Client: The target is excinuclease ABC subunit A from Rheinheimera: MNKIITLLALSAAVVSGAAQARNDVLTLPLDSIIGTEKAKQALHNVPVYFAGQEHPAISKNWGETSTSRKTNAFGKSDEEACQWVLLSALKVLQEAAQQRGYDAVVNIRSNYQNKEFSSATEFQCGAGAIMAGVALKGDLVKF

The starting nanobody is: DVQLQASGGGSVQAGGSLRLSCVASQNISTNYGRGWYRQVPGSQRERVALIFRDVTIYAGSVEGRFTISRDNAKNSIYLQMNNLKPEDSAVYYCRAERSSTYWGQGTQVTVSS

Co-folded model of the target and the binder:
């Protein structure tokens, strides 16, 4: 009977790679967080537009920038952690526009683990037991 | 075709206020970018303010002094200009843009010392 525990310990050694981290790539709705009071308090007053969302005509395009952010997910649902890290990533993009005197960030796409996901209504987030991550690309523009 | 009629320009002393109006000839969707531009002779038109749905954007030189607003029932946008400075003197133009661009005729704003 105790030898079964030793065989499970060998199986646990094989499973030690599984203990390294759950990392589920989730596709989550933007409207669950964008436009909420939480988002308004966390973000700068710089408009952000995901790919496929309508925006004013662009007069100048500085070019593409990107960010990759992580947050502590402990004690949070996957959705809640992903929402916070999305806001963190969006804020970095907004700051990039502000630093250059630009108006907005457009054509925002998820790029988690270098896999681009383009949606007007959803974003992608890597969710694990203790960490969540979001990667975004976007263009800094003047209207 | 959309036609834009700008009005409300005039002469005022520095520190004064003016309100510009721009009426469109027909109902314009909120998906149009609407805005105010200004031009002094010999320079390019510069954007002063833009409104698009719930978003407003201002030139740094006018932020805190000018306010753009929209009244969809009147097919109109406005520019409330407070604490005017001589540097604000220009011809002001309104614009509507989505797939096509429409400009109003200019209205002169003159701010004296």
């Amino acid at each position: 009977m105790n030898k079964i525990i030793t065989l499970l310990a060998l199986s646990a050694a094989v499973v030690s790679g599984a203990a390294q981290a759950r990392n589920d790539v989730l596709t989550l709705p933007l409207d669950s967080i964008i436009g909420t009071e939480k988002a308004k308090q966390a973000l700068h007053n710089v408009p952000v537009y995901f790919a496929g969302q309508e925006h004013p005509a662009i007069s100048k395009n500085w070019g593409e920038t990107s960010t990759s952010r992580k947050t502590n997910a402990f004690g949070k649902s996957d959705e809640e952690a992903c929402q916070w890290v999305l806001l963190s990533a969006l804020k970095v993009l907004q700051e990039a526009a502000q630093q250059r005197g630009y108006d907005a960030v457009v054509n925002i796409r998820s790029n988690y683990q270098n896999k681009e996901f383009s949606s007007a209504t959803e974003f992608q987030c890597g969710a694990g037991a203790i960490m969540a991550g979001v990667a975004l690309k976007g263009d800094l523009v003047k209207f | 075709d959309v036609q834009l009629q700008a009005s409300g320009g005039g002469s005022v002393q520095a520190g004064g206020s003016l309100r510009l109006s721009c009426v469109a000839s027909q109902n314009i969707s909120t998906n149009y970018g609407r805005g105010w531009y200004r031009q002094v002779p010999g320079s390019q038109r510069e954007r002063v303010a833009l409104i698009f749905r719930d978003v407003t954007i201002y030139a740094g030189s006018v932020e805190g002094r000018f306010t753009i607003s929209r009244d969809n029932a009147k097919n109109s946008i406005y520019l409330q200009m407070n604490n005017l400075k001589p540097e604000d003197s220009a011809v002001y133009y309104c614009r509507a843009e989505r797939s096509s661009t429409y400009w109003g005729q200019g209205t002169q704003v003159t701010v004296s010392s």

Consultant: Every structure and every effect on binding described here comes from computation, not from experiment.

Client: Numbering straight along each chain, the first round changes the binder's threonine 30 to aspartate and glycine 33 to alanine. Both lie in CDR1, and neither has a steady target contact. What happens?

Consultant: Predicted binding is improved, so this becomes the template, the design that further replacements build on. Ala33 rests against target Pro56, Asp30 finds no partner, and binder Asn31 loses its hydrogen bond to target Glu54. The added methyl may fill a small gap beside the proline, though neither replacement is tested alone.

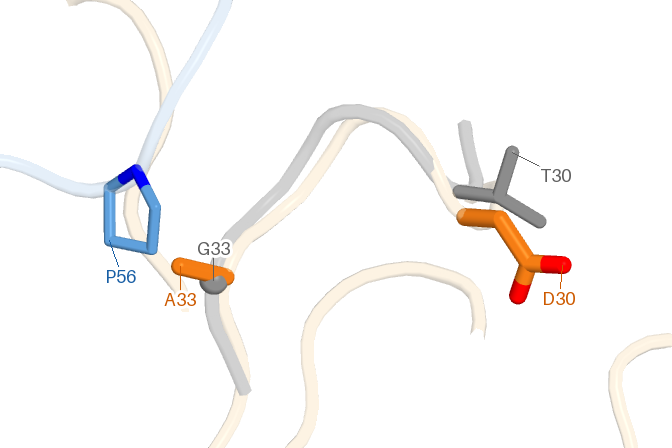
Glycine 33 to alanine and threonine 30 to aspartate, with old side chains gray, new ones orange and target Pro56 blue. Here and below, any dashes link polar atoms that lie close in one sampled model; only those that persist from model to model count as bonds in the text.

Client: What about alanine 33 to phenylalanine with valine 55 to methionine? Ala33 touches target Pro56, and Val55, in CDR2, touches target Pro47.

Consultant: This is a far poorer predicted binder, and the template stands. No reliable bound arrangement emerges. A phenyl ring may be too large for a space that suits a methyl, but the methionine could also contribute.

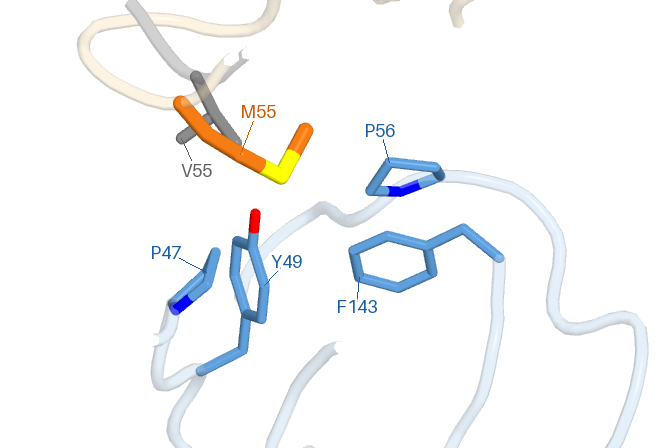
Valine 55 to methionine, with target Pro47, Tyr49, Pro56 and Phe143.

Client: Next come aspartate 30 to asparagine and arginine 53 to glycine. Asp30 has no lasting contact, while Arg53, in CDR2, forms a salt bridge with target Glu54.

Consultant: Predicted binding is reduced, so neither is kept. Neither new residue engages the target, although binder Leu50 gains contact with target Phe143. Losing the charge pair is the likeliest cause, and glycine may also loosen the loop.

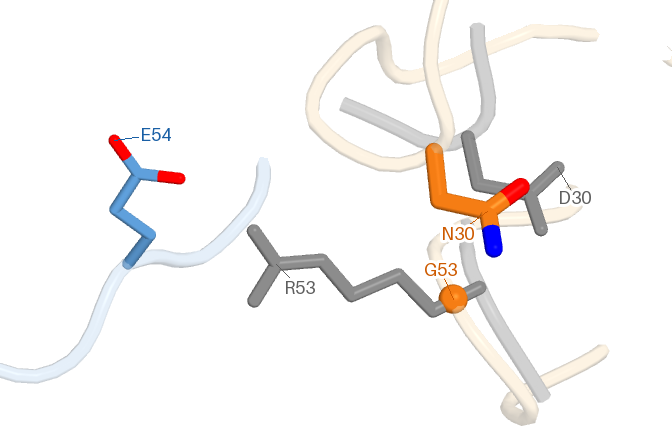
Arginine 53 to glycine and aspartate 30 to asparagine, with target Glu54.

Client: Ile57, in CDR2, lies against target Asp103 and Phe143. How does isoleucine 57 to glutamate fare?

Consultant: It is computed to be strongly unfavorable and is dropped. The complex cannot be modelled with confidence. Glutamate would remove a hydrophobic partner for Phe143 and put a negative charge near Asp103, which probably repels it.

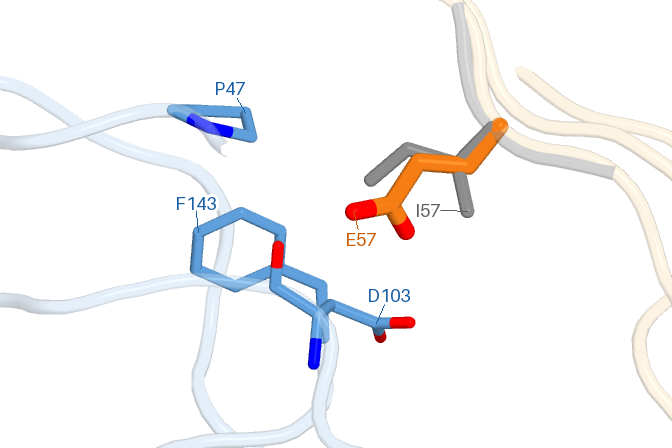
Isoleucine 57 to glutamate, laid onto the template's pose, with target Pro47, Asp103 and Phe143.

Client: And leucine 50 to lysine? In the template, this CDR2 residue only grazes target Pro56 and Phe143.

Consultant: It is expected to reduce affinity greatly, so leucine stays. The binder has no dependable placement. Even a light contact can mark a nonpolar space, where a charged amine would presumably shed water without finding a compensating partner.

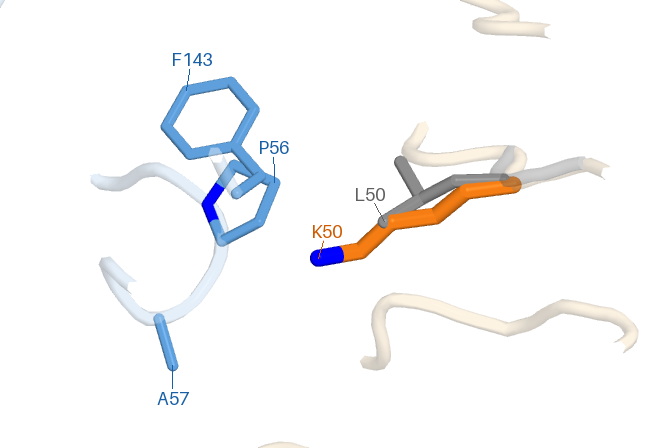
Leucine 50 to lysine, laid onto the template's pose, with target Pro56, Ala57 and Phe143.

Client: The next round is isoleucine 28 to leucine, at a CDR1 position with no steady hold on the target.

Consultant: This is a better predicted binder and becomes the template. Leu28 makes no regular contact either, but Arg98, in CDR3, regains a salt bridge to target Glu54 that the starting design had. An indirect effect on loop position is plausible, though the contacts don't show how.

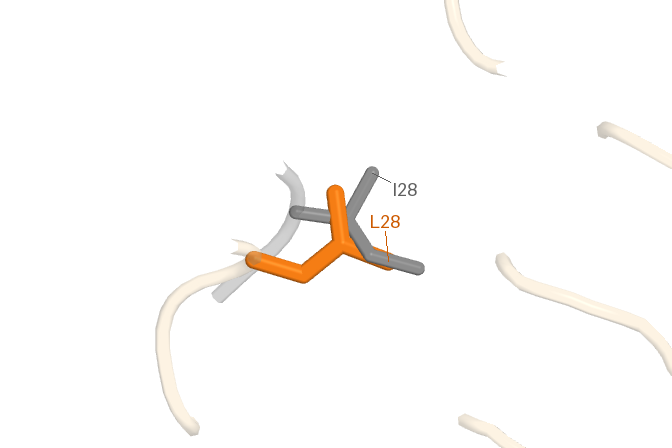
Isoleucine 28 to leucine, with no target residue close enough to draw.

Client: What of phenylalanine 52 to isoleucine with isoleucine 57 to leucine? Phe52, in CDR2, lies across target Tyr49, Glu54, His55 and Pro56, and Ile57 meets target Asp103 and Phe143.

Consultant: Predicted binding is sharply reduced, and the template is retained. No convincing complex forms in the model. Both replacements remain hydrophobic, which suggests that shape matters: isoleucine lacks the broad aromatic face, and leucine branches at a different carbon than isoleucine. Either could be responsible.

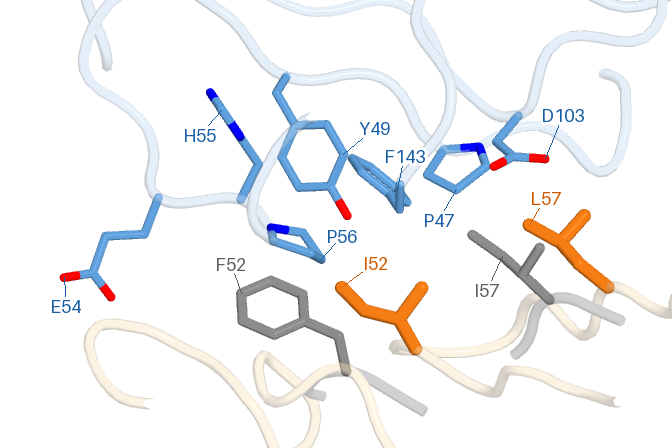
Phenylalanine 52 to isoleucine and isoleucine 57 to leucine, with target residues including Tyr49, Glu54, His55, Pro56, Asp103 and Phe143.

Client: Now take isoleucine 57 to lysine with arginine 98 to glycine. Ile57 sits against target Asp103 and Phe143, and Arg98 pairs with target Glu54.

Consultant: The pair is computed to be highly unfavorable and is set aside. Its binding geometry is uncertain. Lysine might seem a match for Asp103, but it probably sacrifices compact nonpolar packing, while glycine cannot make the salt bridge. The two costs cannot be separated.

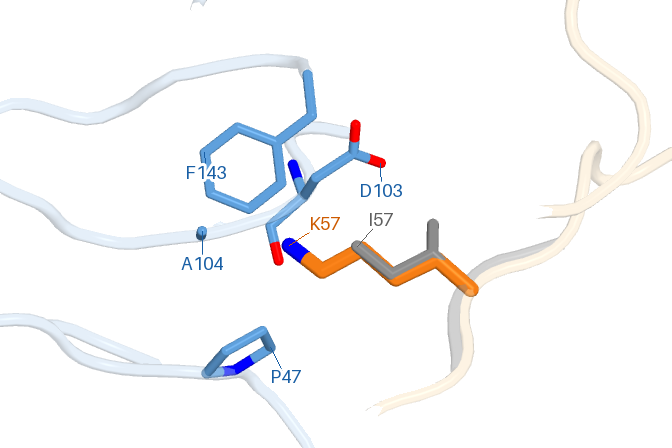
Isoleucine 57 to lysine, laid onto the template's pose, with target Pro47, Asp103, Ala104 and Phe143.

Client: Thr101, in CDR3, has no consistent target contact. What does threonine 101 to serine do?

Consultant: It gives a poorer predicted binder, so threonine remains. Ser101 has no partner either, and the salt bridge from binder Arg98 to target Glu54 disappears. Threonine's branched side chain may help hold CDR3 in a shape that presents the arginine.

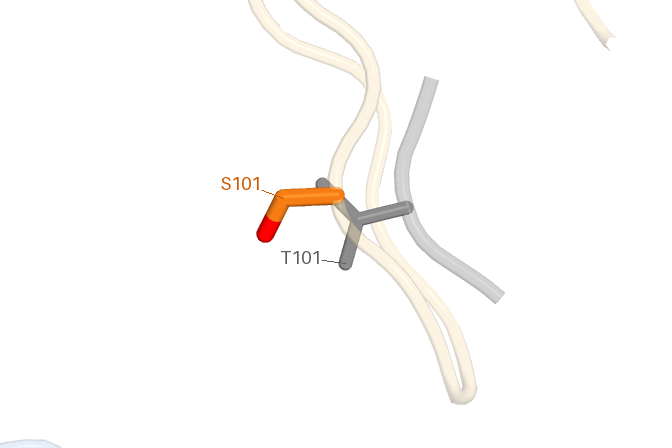
Threonine 101 to serine, with no target residue near enough to show.

Client: How about glutamate 97 to isoleucine? This CDR3 residue leans on target Ala57.

Consultant: Predicted binding is greatly reduced, and the replacement is discarded. There is no trustworthy pose to inspect. In the template, Glu97 can also hydrogen bond to the backbone of Ala57, and isoleucine's side chain cannot, which may explain the loss.

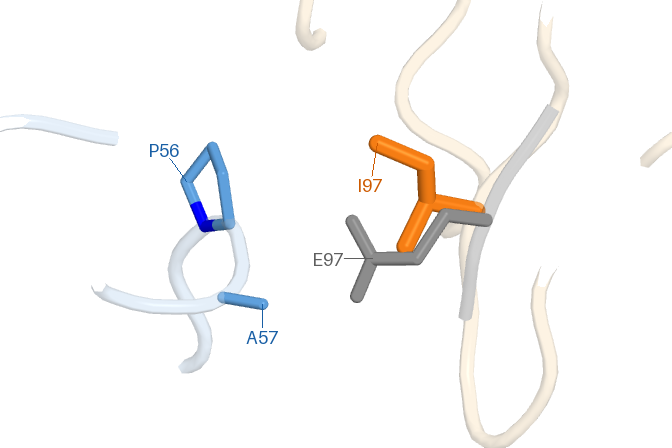
Glutamate 97 to isoleucine, laid onto the template's pose, with target Pro56 and Ala57.

Client: This round combines leucine 50 to threonine and valine 55 to arginine. Leu50 contacts target Pro56, and Val55 contacts target Pro47.

Consultant: Together they are expected to reduce affinity severely, so neither goes forward. The model cannot place the binder reliably. Proline rings offer nonpolar surfaces, and a short polar residue or a long charged one probably covers them poorly.

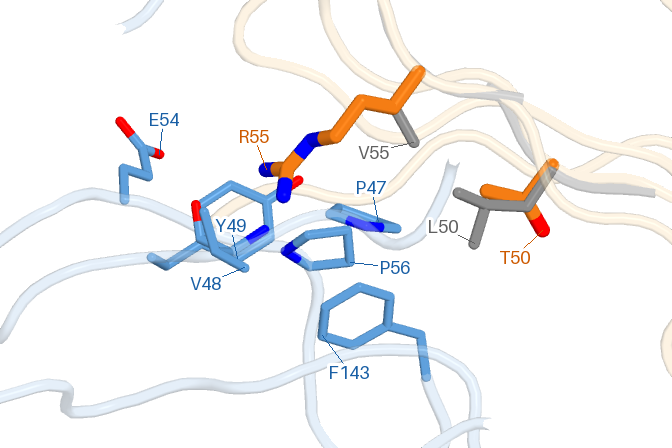
Valine 55 to arginine and leucine 50 to threonine, laid onto the template's pose, with target residues including Pro47, Tyr49, Pro56 and Phe143.

Client: What about phenylalanine 52 to isoleucine with arginine 98 to glutamate? Phe52 covers target Tyr49 and Glu54 through Pro56, while Arg98 bridges to that same Glu54.

Consultant: This is a much poorer predicted binder, leaving the template as it is. No clear binding mode appears. Losing the ring and facing Glu54 with a like charge could both hurt, and neither is isolated here.

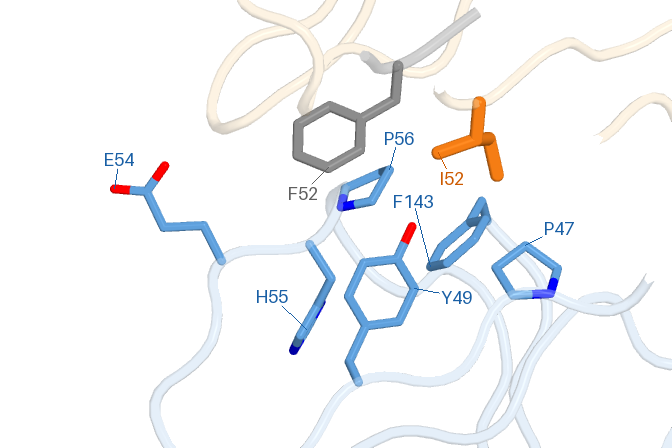
Phenylalanine 52 to isoleucine, with target Pro47, Tyr49, Glu54, His55, Pro56 and Phe143.

Client: And phenylalanine 52 to leucine with arginine 53 to asparagine? Phe52 spans that same patch, and Arg53 pairs with target Glu54.

Consultant: The combination is computed to be very unfavorable and is not adopted. Its contacts cannot be read with confidence. Leucine presumably covers less of the patch than the ring does, and neutral asparagine cannot replace a salt bridge.

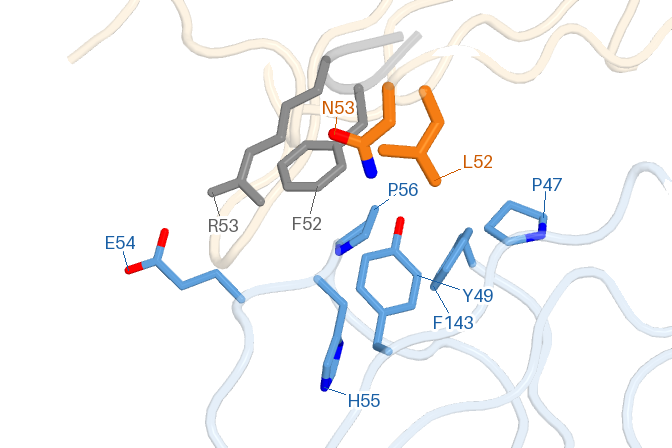
Phenylalanine 52 to leucine and arginine 53 to asparagine, with target residues including Tyr49, Glu54, His55 and Pro56.

Client: Next are serine 99 to glycine and serine 100 to arginine. Neither CDR3 serine touches the target steadily.

Consultant: These are expected to enhance affinity, and both enter the template. Neither new residue makes a lasting contact, so the contacts don't explain the gain. Glycine might ease the loop's turn, or arginine might add attraction toward target Glu54, but both ideas are speculative.

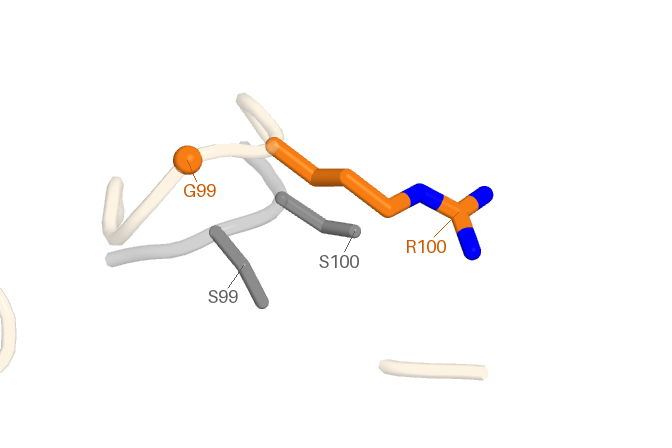
Serine 99 to glycine and serine 100 to arginine, with no target residue close enough to appear.

Client: What does leucine 50 to valine do, given that Leu50 rests on target Pro56?

Consultant: Predicted binding is steeply reduced, so leucine is kept. Val50 has no steady contact with the target. Valine is still hydrophobic but is a carbon shorter, so it apparently cannot reach the proline.

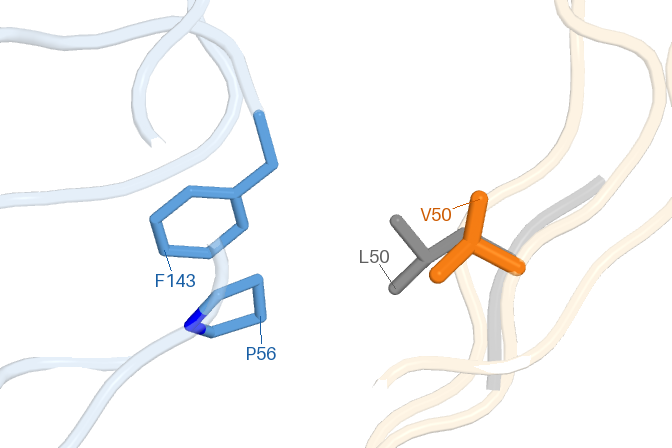
Leucine 50 to valine, with target Pro56 and Phe143.

Client: And leucine 50 to tyrosine with valine 55 to methionine? The old residues touch target Pro56 and Pro47, respectively.

Consultant: This is a far poorer predicted binder, and the template holds. Tyr50 meets target Pro56 and Phe143, and Met55 reaches both of those as well as Pro47. However, binder Ala33 loses Pro56, and binder Glu97 loses both its packing and its backbone hydrogen bond with target Ala57. The extra bulk may shift the target away from CDR1 and CDR3, outweighing the local gains.

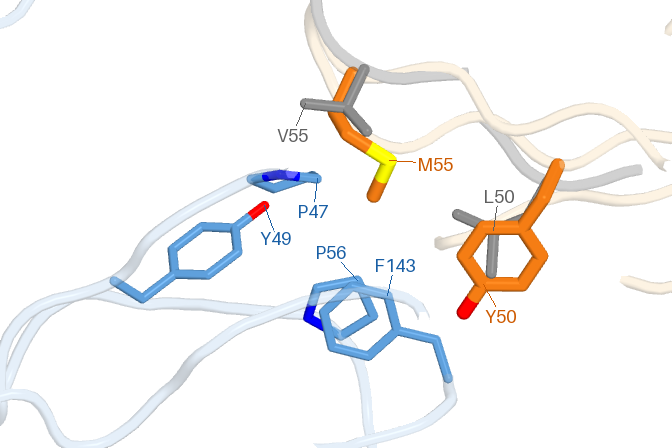
Valine 55 to methionine and leucine 50 to tyrosine, with target Pro47, Tyr49, Pro56 and Phe143.

Client: Which design is best overall?

Consultant: The template carrying isoleucine 28 to leucine, threonine 30 to aspartate, glycine 33 to alanine, serine 99 to glycine and serine 100 to arginine. It is a far better predicted binder than the start, with a confidently modelled interface.

Its sequence is: DVQLQASGGGSVQAGGSLRLSCVASQNLSDNYARGWYRQVPGSQRERVALIFRDVTIYAGSVEGRFTISRDNAKNSIYLQMNNLKPEDSAVYYCRAERGRTYWGQGTQVTVSS

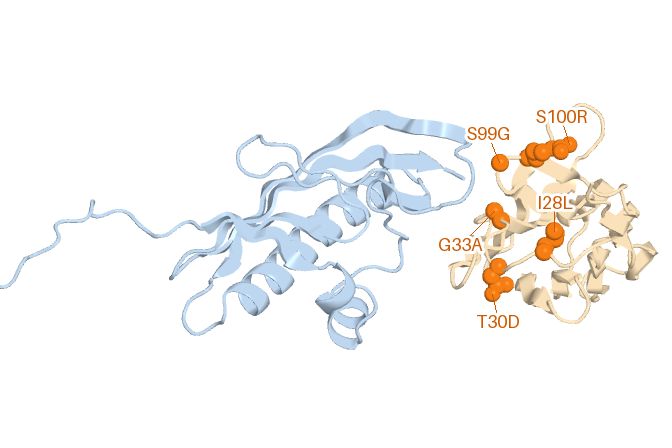
The whole final complex, with the target pale blue, the binder pale orange and side chains that differ from the start as orange spheres.

Client: So what does this target want from a binder?

Consultant: The predictions favor closely fitted nonpolar side chains over the target's loop residues Pro47, Pro56 and Phe143. On the binder, that means a small alanine at 33, leucine's reach at 50, an aromatic ring at 52, and compact branched residues at 55 and 57. The evidence for 33, 52 and 55 comes only from paired replacements.

Around that core, they favor binder Arg53 and Arg98 facing target Glu54, and binder Glu97 bonding to the backbone of target Ala57. The binder's framework Arg47, never varied, pairs with target Asp103 and hydrogen bonds to the backbone of target Phe143.

They disfavor charge at binder positions 50 and 57, a shorter residue at 50, isoleucine at 97, and combinations that crowd the core or remove the ring or the bridging arginines. The predicted gains come from CDR1 and CDR3 changes that leave this core intact, although even positions without direct contacts, such as Thr101, can be sensitive.